Binder mutations against demethylmenaquinone methyltransferase

The target was demethylmenaquinone methyltransferase from Deinococcus radiodurans.

Target sequence: MTAENRPPVGDKQDKGQAVQEMFASIAPRYDLLNRVLSLGVDRGWRRAAAAEALAHSPRRVLDVATGTGDFAIELKERAPQVEIVGSDFVPQMLDLARQKAGAKQLSIRFEEGDALRLPYPDASFDAVTCAFGFRNFADYTQGLAEMWRVLTPGGRLVLLEFPPPASGLFGAVFRLYFQHVLPRIGALVSGNAGAYTYLPESVLAFPEPERLAQMMRATGFRTRYRALTFGIAGMWVGDKR

Starting minibinder: DEKFETIVSIFIILMFEYAAENGLGDDDDEDDDDEDAKETEEEFNKYVEEFLKAYKKKDEKELLKLLIEFYKKFYG

Modelled complex:
């Protein structure tokens, strides 16, 4: 056994050094980084958003831009009796979502769909959710109009997004997240860290919270905003009258 | 370097995860009367300040020390 395999241990100071060496040795390893990334930076945010989406006991929920289904799964685990439909533009994402839900024995429908022309009738869902996908819509107003259209009267839209970074302490950390964390996630997925080093301007140019709330009100929603985690994430809740 | 970047990334992820899971800095009314929650958030913010200082200096050793202390305090 080499010295790199096991740090020395002996007293409180040595135990502190052993923990330090363990973190240093784990830091370049896929297992720890994957565990931290897969626990989801946004897990608490998803829980808060799911609570809002399920607050009025919906029978049928549409998760728009569902991706690999993490939020749809969160919704189904919280409310097993609710019909959950996940929609995404990218079929390969839906294949992964079906695998994840199937592994958890969760019955969720995952369907290909364009968020700007949702393949659903008017007033067919009691709640609509969109977690960290809305910023990528080619047309925010059209996306909001479609999500409004498919909601029943009295239904609820919950948007979860990263608003523009505020100035100050947590704004600085948020910017470092885009500089350091996102490129590493991109490298793990694509093998090309450079593709994520300079974030898309559309992500950083996302509307200020009140501006998006105004757009939702113009669409017809009664809207409120909740800053999460010092304003790093934001949640917009829109009720259809 | 690679180690520096990994330490920074893990630290940021752990800070976000803890704050999000525990509702730190949420824009609601749940924590105003809980002294333990206020003390926890104040201590959390001190670690964020120290993280930013060490990051600005590119002090890898200090960042690793802070990361281990942070993990023990909030995840231990």
């Amino acid at each position: 056994m080499t010295a790199e395999n096991r740090p020395p241990v002996g007293d409180k100071q040595d135990k502190g050094q052993a923990v330090q060496e363990m973190f240093a040795s784990i830091a370049p390893r896929y297992d720890l980084l994957n565990r931290v990334l897969s626990l989801g930076v946004d897990r608490g945010w998803r829980r808060a958003a799911a609570a809002e989406a399920l607050a009025h006991s919906p029978r049928r929920v549409l998760d728009v831009a569902t991706g690999t289904g993490d939020f749809a799964i969160e919704l189904k685990e919280r409310a097993p009796q609710v019909e959950i439909v996940g929609s995404d533009f990218v079929p390969q994402m839906l294949d992964l979502a079906r695998q994840k839900a199937g592994a958890k024995q969760l019955s969720i429908r995952f369907e290909e769909g364009d968020a700007l022309r949702l393949p659903y009738p008017d007033a067919s869902f009691d709640a609509v959710t969109c977690a960290f996908g809305f910023r990528n819509f080619a047309d925010y107003t059209q996306g909001l109009a479609e999500m409004w259209r498919v909601l029943t009267p009295g239904g609820r839209l919950v948007l979860l997004e990263f608003p523009p970074p505020a100035s100050g302490l947590f704004g600085a950390v948020f910017r470092l997240y885009f500089q350091h964390v996102l490129p590493r996630i991109g490298a793990l997925v694509s093998g090309n860290a450079g593709a994520y080093t300079y974030l898309p301007e559309s992500v950083l140019a996302f509307p200020e919270p009140e501006r998006l709330a105004q757009m939702m009100r113009a669409t017809g929603f009664r809207t409120r905003y909740r800053a999460l985690t010092f304003g790093i994430a934001g949640m917009w809740v829109g009720d259809k009258r | 370097d690679e180690k520096f970047e990994t330490i920074v990334s893990i630290f940021i992820i752990l800070m976000f995860e803890y704050a999000a899971e525990n509702g730190l800095g949420d824009d609601d009314d749940e924590d105003d009367d809980d002294e333990d929650a206020k003390e926890t958030e104040e201590e959390f913010n001190k670690y964020v300040e120290e993280f930013l200082k060490a990051y600005k200096k590119k002090d890898e050793k200090e960042l690793l020390k802070l990361l281990i202390e942070f993990y023990k305090k909030f995840y231990g």

Every structure and outcome here was computed, and none was measured in an assay.

The first step gave the binder isoleucine in place of Phe16, in its first helix, and histidine in place of Gly23, in the following loop. Phe16 lay against target Val41, Val173, Phe174, Tyr177 and Ile232, while Gly23 had no lasting partner. The outcome for predicted binding was an improvement, and this variant became the incumbent, the design to beat. Ile16 touched target Trp45, Val173 and Tyr177, and His23 stayed free. A compact aliphatic group may suit this hydrophobic patch better than a ring, but neither mutation was tested alone.

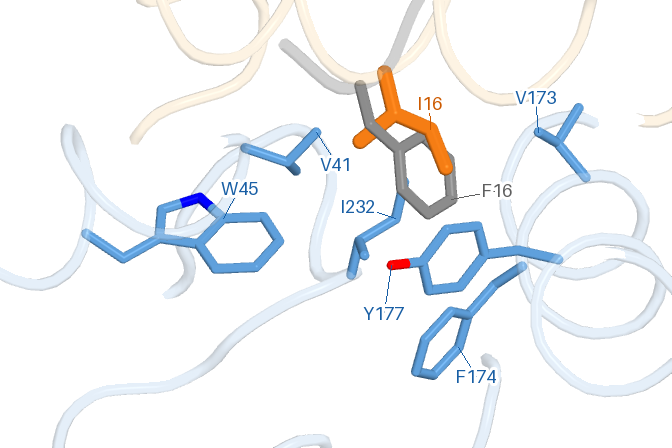
Isoleucine in place of Phe16 near target Trp45, Val173 and Tyr177, with the old side chain gray, the new one orange and target residues blue. Only one of the repeated predictions is pictured each time, with dashes for its possible hydrogen bonds; the description keeps to bonds found in a majority of the models.

Next came valine in place of Asp26, a loop residue that rested on target Leu228 and hydrogen-bonded to the backbone of target Thr229. Set against the incumbent, its modelled binding was far inferior. The valine only grazed target Arg226 through Thr229, and the binder's neighboring Asp27 lost contacts too. Valine's side chain cannot hydrogen-bond, which probably loosened the loop.

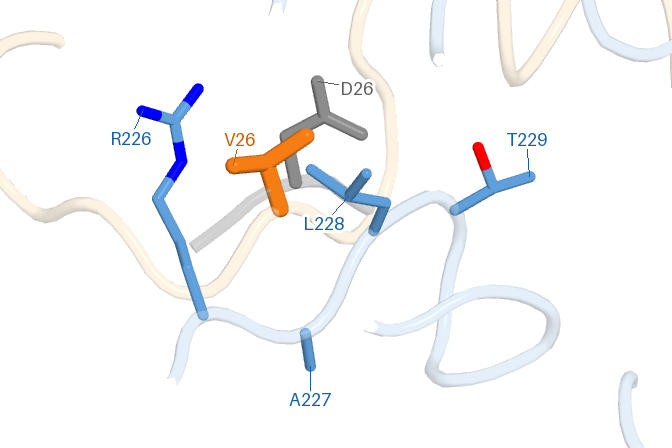
Valine in place of Asp26, beside target Arg226, Ala227, Leu228 and Thr229.

The third step put tyrosine in place of Leu14, which brushed target Val36 from the first helix. Incorporating it did not appreciably alter predicted affinity, and the incumbent stayed. The tyrosine found no stable partner, suggesting that this position contributed little.

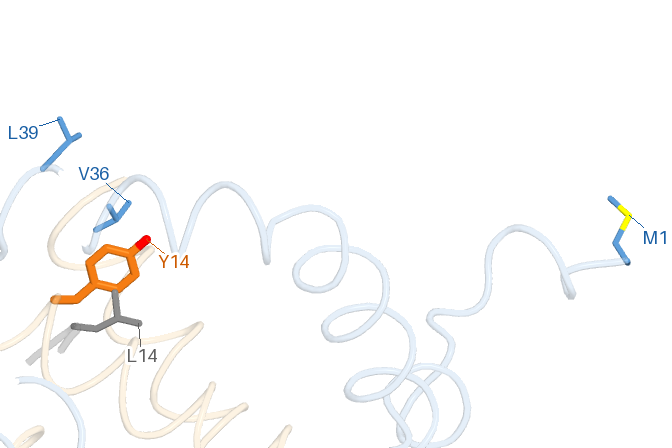
Tyrosine in place of Leu14, with target Val36 and Leu39.

The binder's loop then received threonine in place of Leu24 and isoleucine in place of Asp27. Leu24 had leaned on target Phe230, while Asp27 touched target Arg226 and hydrogen-bonded to the backbone of target Ala227. The pair seemed to diminish computed affinity greatly. The binder shifted, Thr24 lost hold of the target, and Ile27 met target Phe170 and Ala227 without the hydrogen bonds. Either the lost packing or the lost bonds could have been responsible.

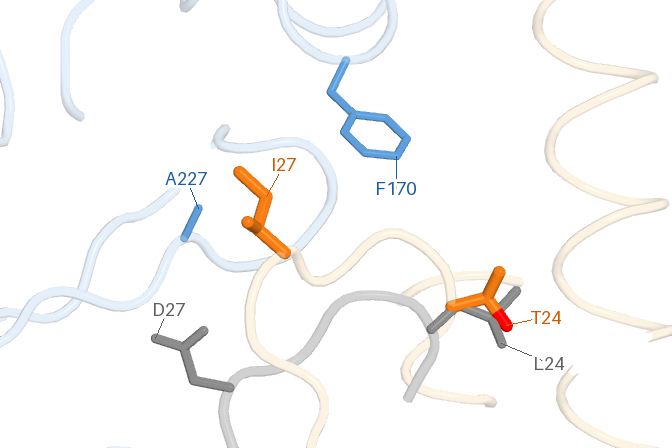
Isoleucine in place of Asp27 and threonine in place of Leu24, with target Phe170 and Ala227 and the old binder laid onto the new pose.

Step five put aspartate in place of Ile12, which sat in the first helix against target Leu176, Tyr177 and Val181. The result was a steep decline in predicted binding. The binder could no longer be placed reliably, plausibly because burying a charge among hydrophobic side chains is costly.

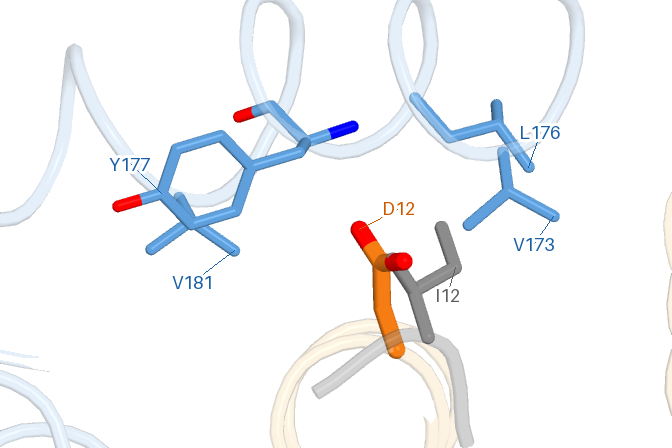
Aspartate in place of Ile12, with target Leu176, Tyr177 and Val181.

Glutamate in place of Ile12, facing that same patch, was then paired with valine in place of Tyr71, a third-helix residue touching target Phe23. Compared with the incumbent, predicted binding was much weaker. No trustworthy pose emerged. Both acids at position 12 fit the idea of an unwelcome buried charge, although losing the tyrosine may also have mattered.

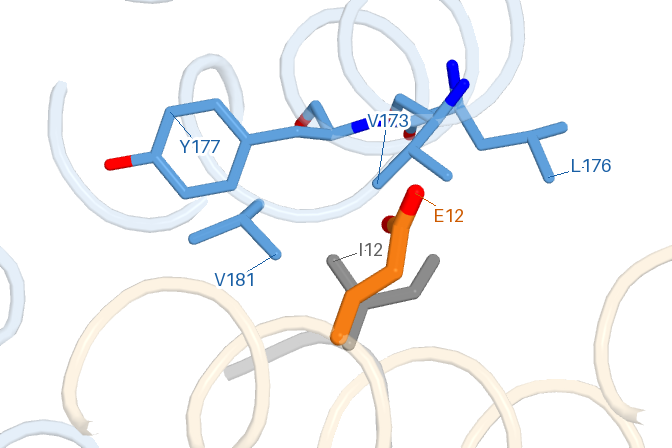
Glutamate in place of Ile12, with target Leu176, Tyr177 and Val181.

In the second helix, lysine was tried in place of Glu49, which touched target Leu169. The mutation left expected affinity about level and was not kept. Lysine made the same contact, so the carbon stretch common to both side chains probably mattered more than the charge.

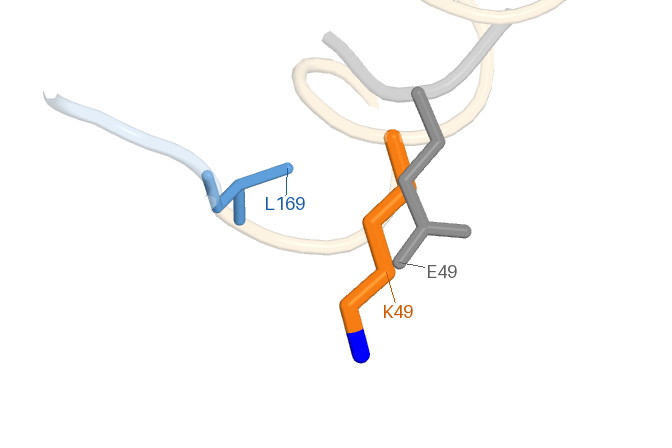
Lysine in place of Glu49, beside target Leu169.

Step eight combined isoleucine in place of Leu24 with leucine in place of Gly25. Both loop residues had engaged target Phe230, the leucine by packing and the glycine through a hydrogen bond between backbones. Modelled affinity appeared to fall sharply. There was no dependable pose to inspect. Glycine permits backbone shapes and close approaches that leucine resists, a possible cause, though the branching of Ile24 could also have interfered.

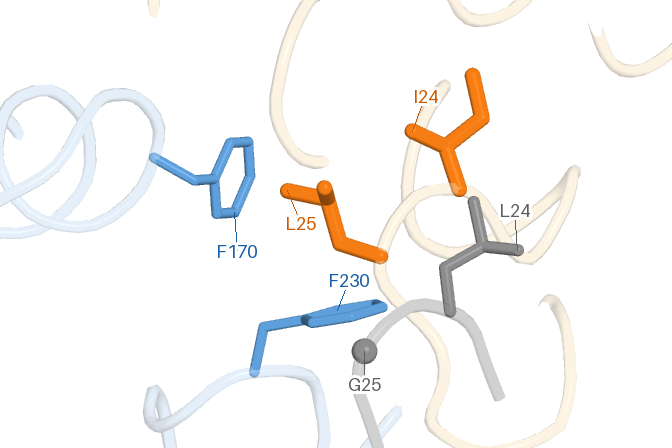
Leucine in place of Gly25 and isoleucine in place of Leu24, with target Phe170 and Phe230.

The first helix next took leucine in place of Val8, which lay against target His180. The outcome for predicted binding was essentially no change, and valine stayed. Leucine touched the same histidine, so its extra carbon apparently added little.

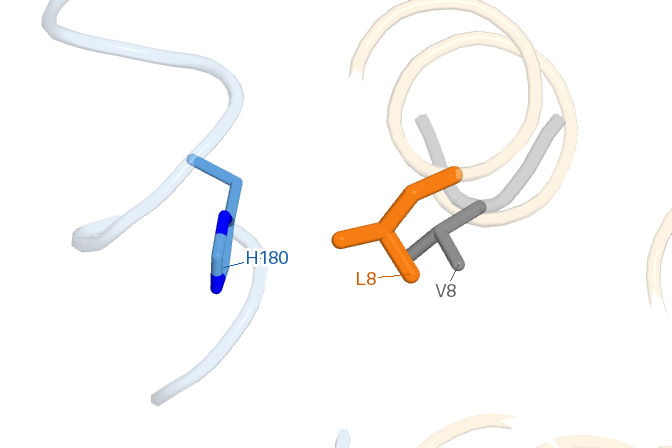
Leucine in place of Val8, beside target His180.

Farther along that helix came arginine in place of Glu17, which had touched target Val41. Against the incumbent, computed binding was slightly superior, and the mutation was carried forward. Arg17 lay along target Leu39, Gly40 and Val41, hydrogen-bonding to the backbone of the first two. The broader contact may have helped, perhaps tempered by the positive charge of nearby target Arg43.

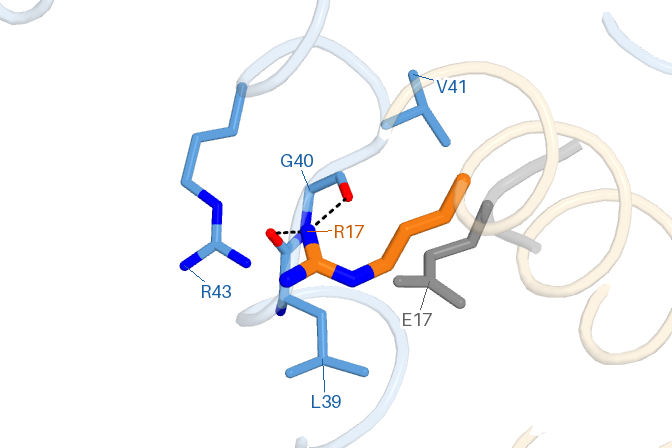
Arginine in place of Glu17, with target Leu39, Gly40, Val41 and Arg43.

Step eleven put glycine in place of Asp27, the loop's link to target Arg226 and Ala227. Incorporating it made little difference to predicted affinity, and it was not adopted. Glycine preserved the backbone-to-backbone hydrogen bond with target Ala227. That bond, absent from the earlier Ile27 variant, may have counted for more than the side chain.

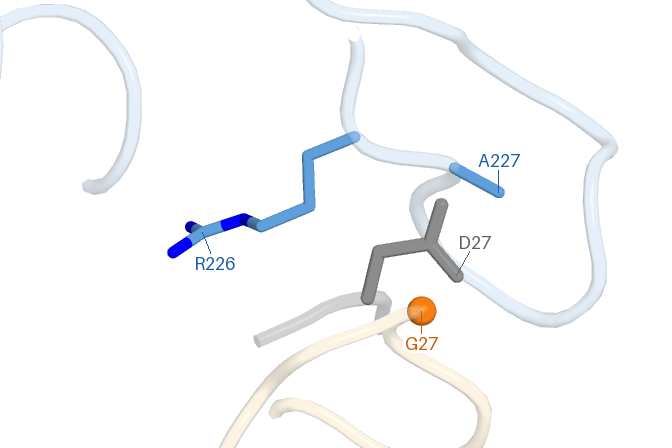
Glycine in place of Asp27, with target Arg226 and Ala227 and the old binder laid onto the new pose.

Two first-helix mutations followed: leucine in place of Lys3, which had no steady partner, and valine in place of Arg17, which engaged target Leu39 through Val41. Together they seemed to leave modelled affinity intact, and the incumbent stood. Leu3 remained free, while Val17 touched only target Leu39. Arginine's hydrogen bonds thus looked dispensable, and its earlier gain may have come from reaching that leucine or removing the glutamate.

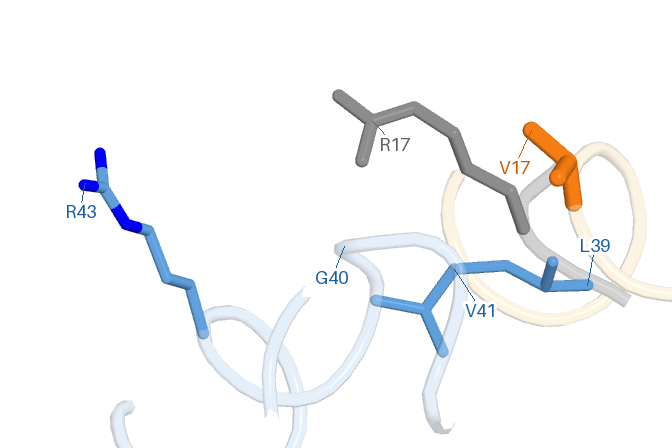
Valine in place of Arg17, with target Leu39, Gly40, Val41 and Arg43.

The second helix then received methionine in place of Val48, which sat against target Leu169 and Phe170. The predicted outcome was probably a decline in binding, so valine remained. Methionine additionally reached target Val173 and Phe230, but binder Ile16 lost touch with target Val41 and Trp45. The longer side chain may have gained its contacts at the expense of the fit elsewhere.

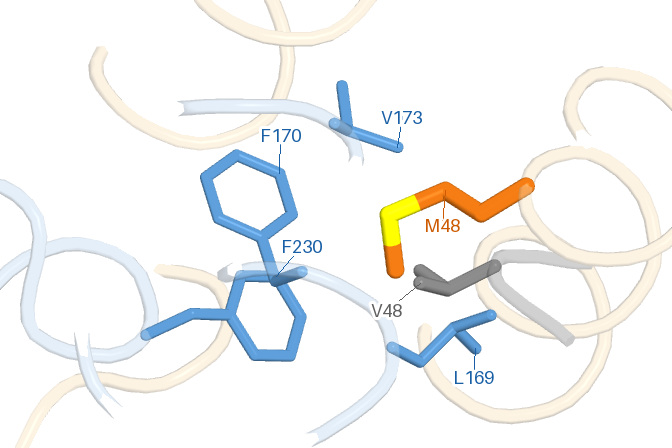
Methionine in place of Val48, with target Leu169, Phe170, Val173 and Phe230.

Step fourteen put valine in place of Ser9, a first-helix residue that by then only skimmed target His180, Val181 and Arg184. Its predicted binding was superior, making it the new incumbent. Val9 nestled against target Leu33, His180 and Arg184, and binder Glu5 gained a salt bridge to that arginine. A small hydrophobic group likely filled space that serine had used poorly.

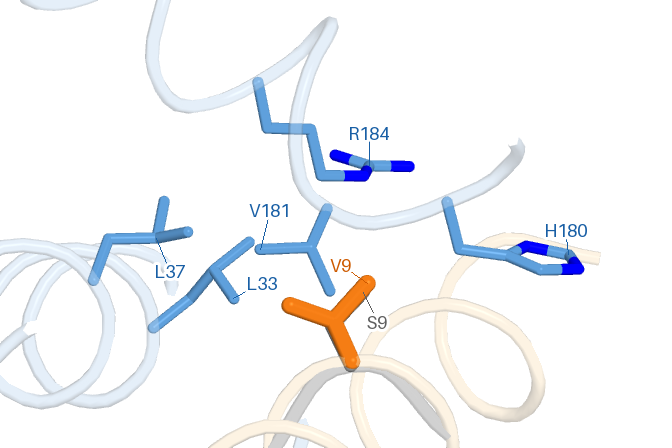
Valine in place of Ser9, with target Leu33, His180 and Arg184 and the old binder laid onto the new pose.

Glutamine was next tried in place of Glu41, which met target Phe230 from the second helix. The mutation barely moved expected affinity and was set aside. Glutamine kept the contact, suggesting that the charge was unnecessary there.

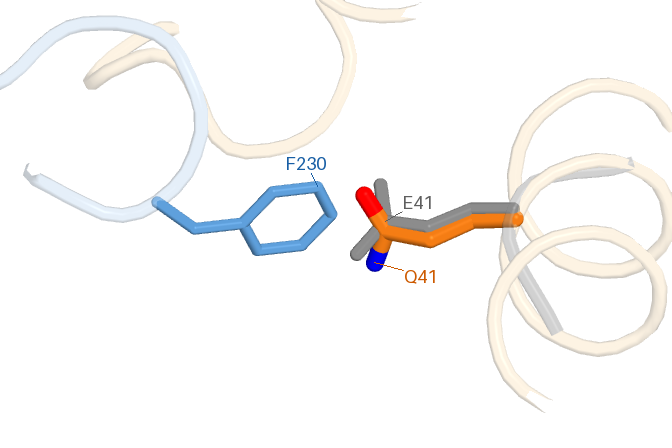
Glutamine in place of Glu41, beside target Phe230.

Step sixteen paired leucine in place of Ile13 with isoleucine in place of Val48. Ile13, in the first helix, had touched target Val36, Leu37, Val41 and Val181, and Val48 had touched target Leu169 and Phe170. The pair seemed to reduce predicted affinity severely. Leu13 lost target Leu37 and Val41, whereas Ile48 kept its predecessor's partners. This hinted at a shape mismatch at position 13, although added bulk at 48 may have contributed.

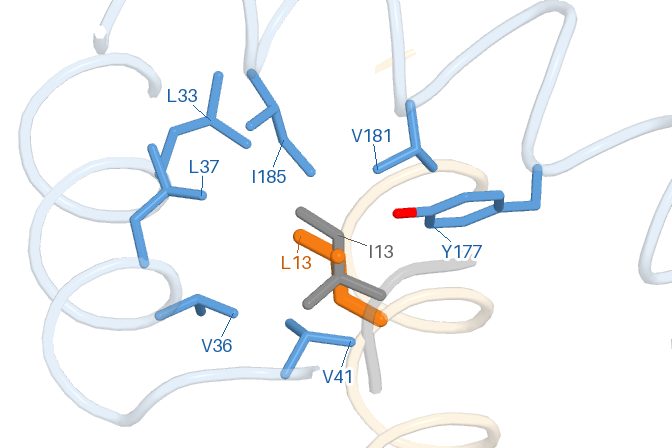
Leucine in place of Ile13, with target Val36, Leu37, Val41 and Val181.

The best design overall carried Val9, Ile16, Arg17 and His23, and was predicted to bind far better than the start.

Its sequence: DEKFETIVVIFIILMIRYAAENHLGDDDDEDDDDEDAKETEEEFNKYVEEFLKAYKKKDEKELLKLLIEFYKKFYG

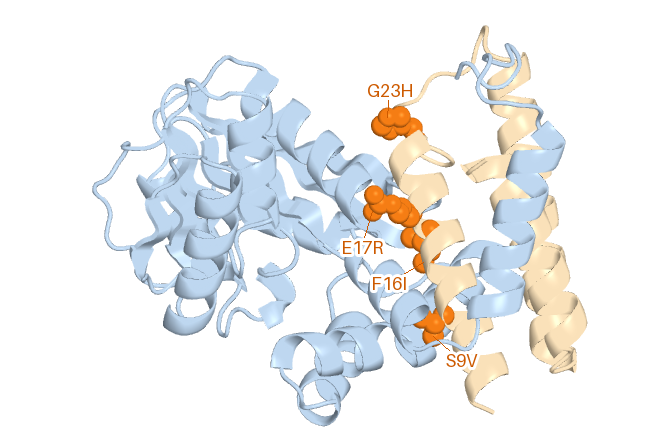
The whole final complex, with the target pale blue, the binder pale orange and side chains that differ from the start as orange spheres.

Against this target, the predictions favored a first helix with a hydrophobic face of beta-branched side chains: valine at binder position 9 and isoleucine at 12, 13 and 16, though the evidence for 13 and 16 came from paired mutations. They disfavored acids at 12 and probably anything larger than valine at 48. In the binder's loop they favored keeping Leu24 and Gly25 against target Phe230, a hydrogen-bonding aspartate at 26, and a backbone bond from 27 to the target's strand. Arginine at 17 was slightly preferred to glutamate, while positions 3, 8, 14, 41 and 49 tolerated the replacements tried.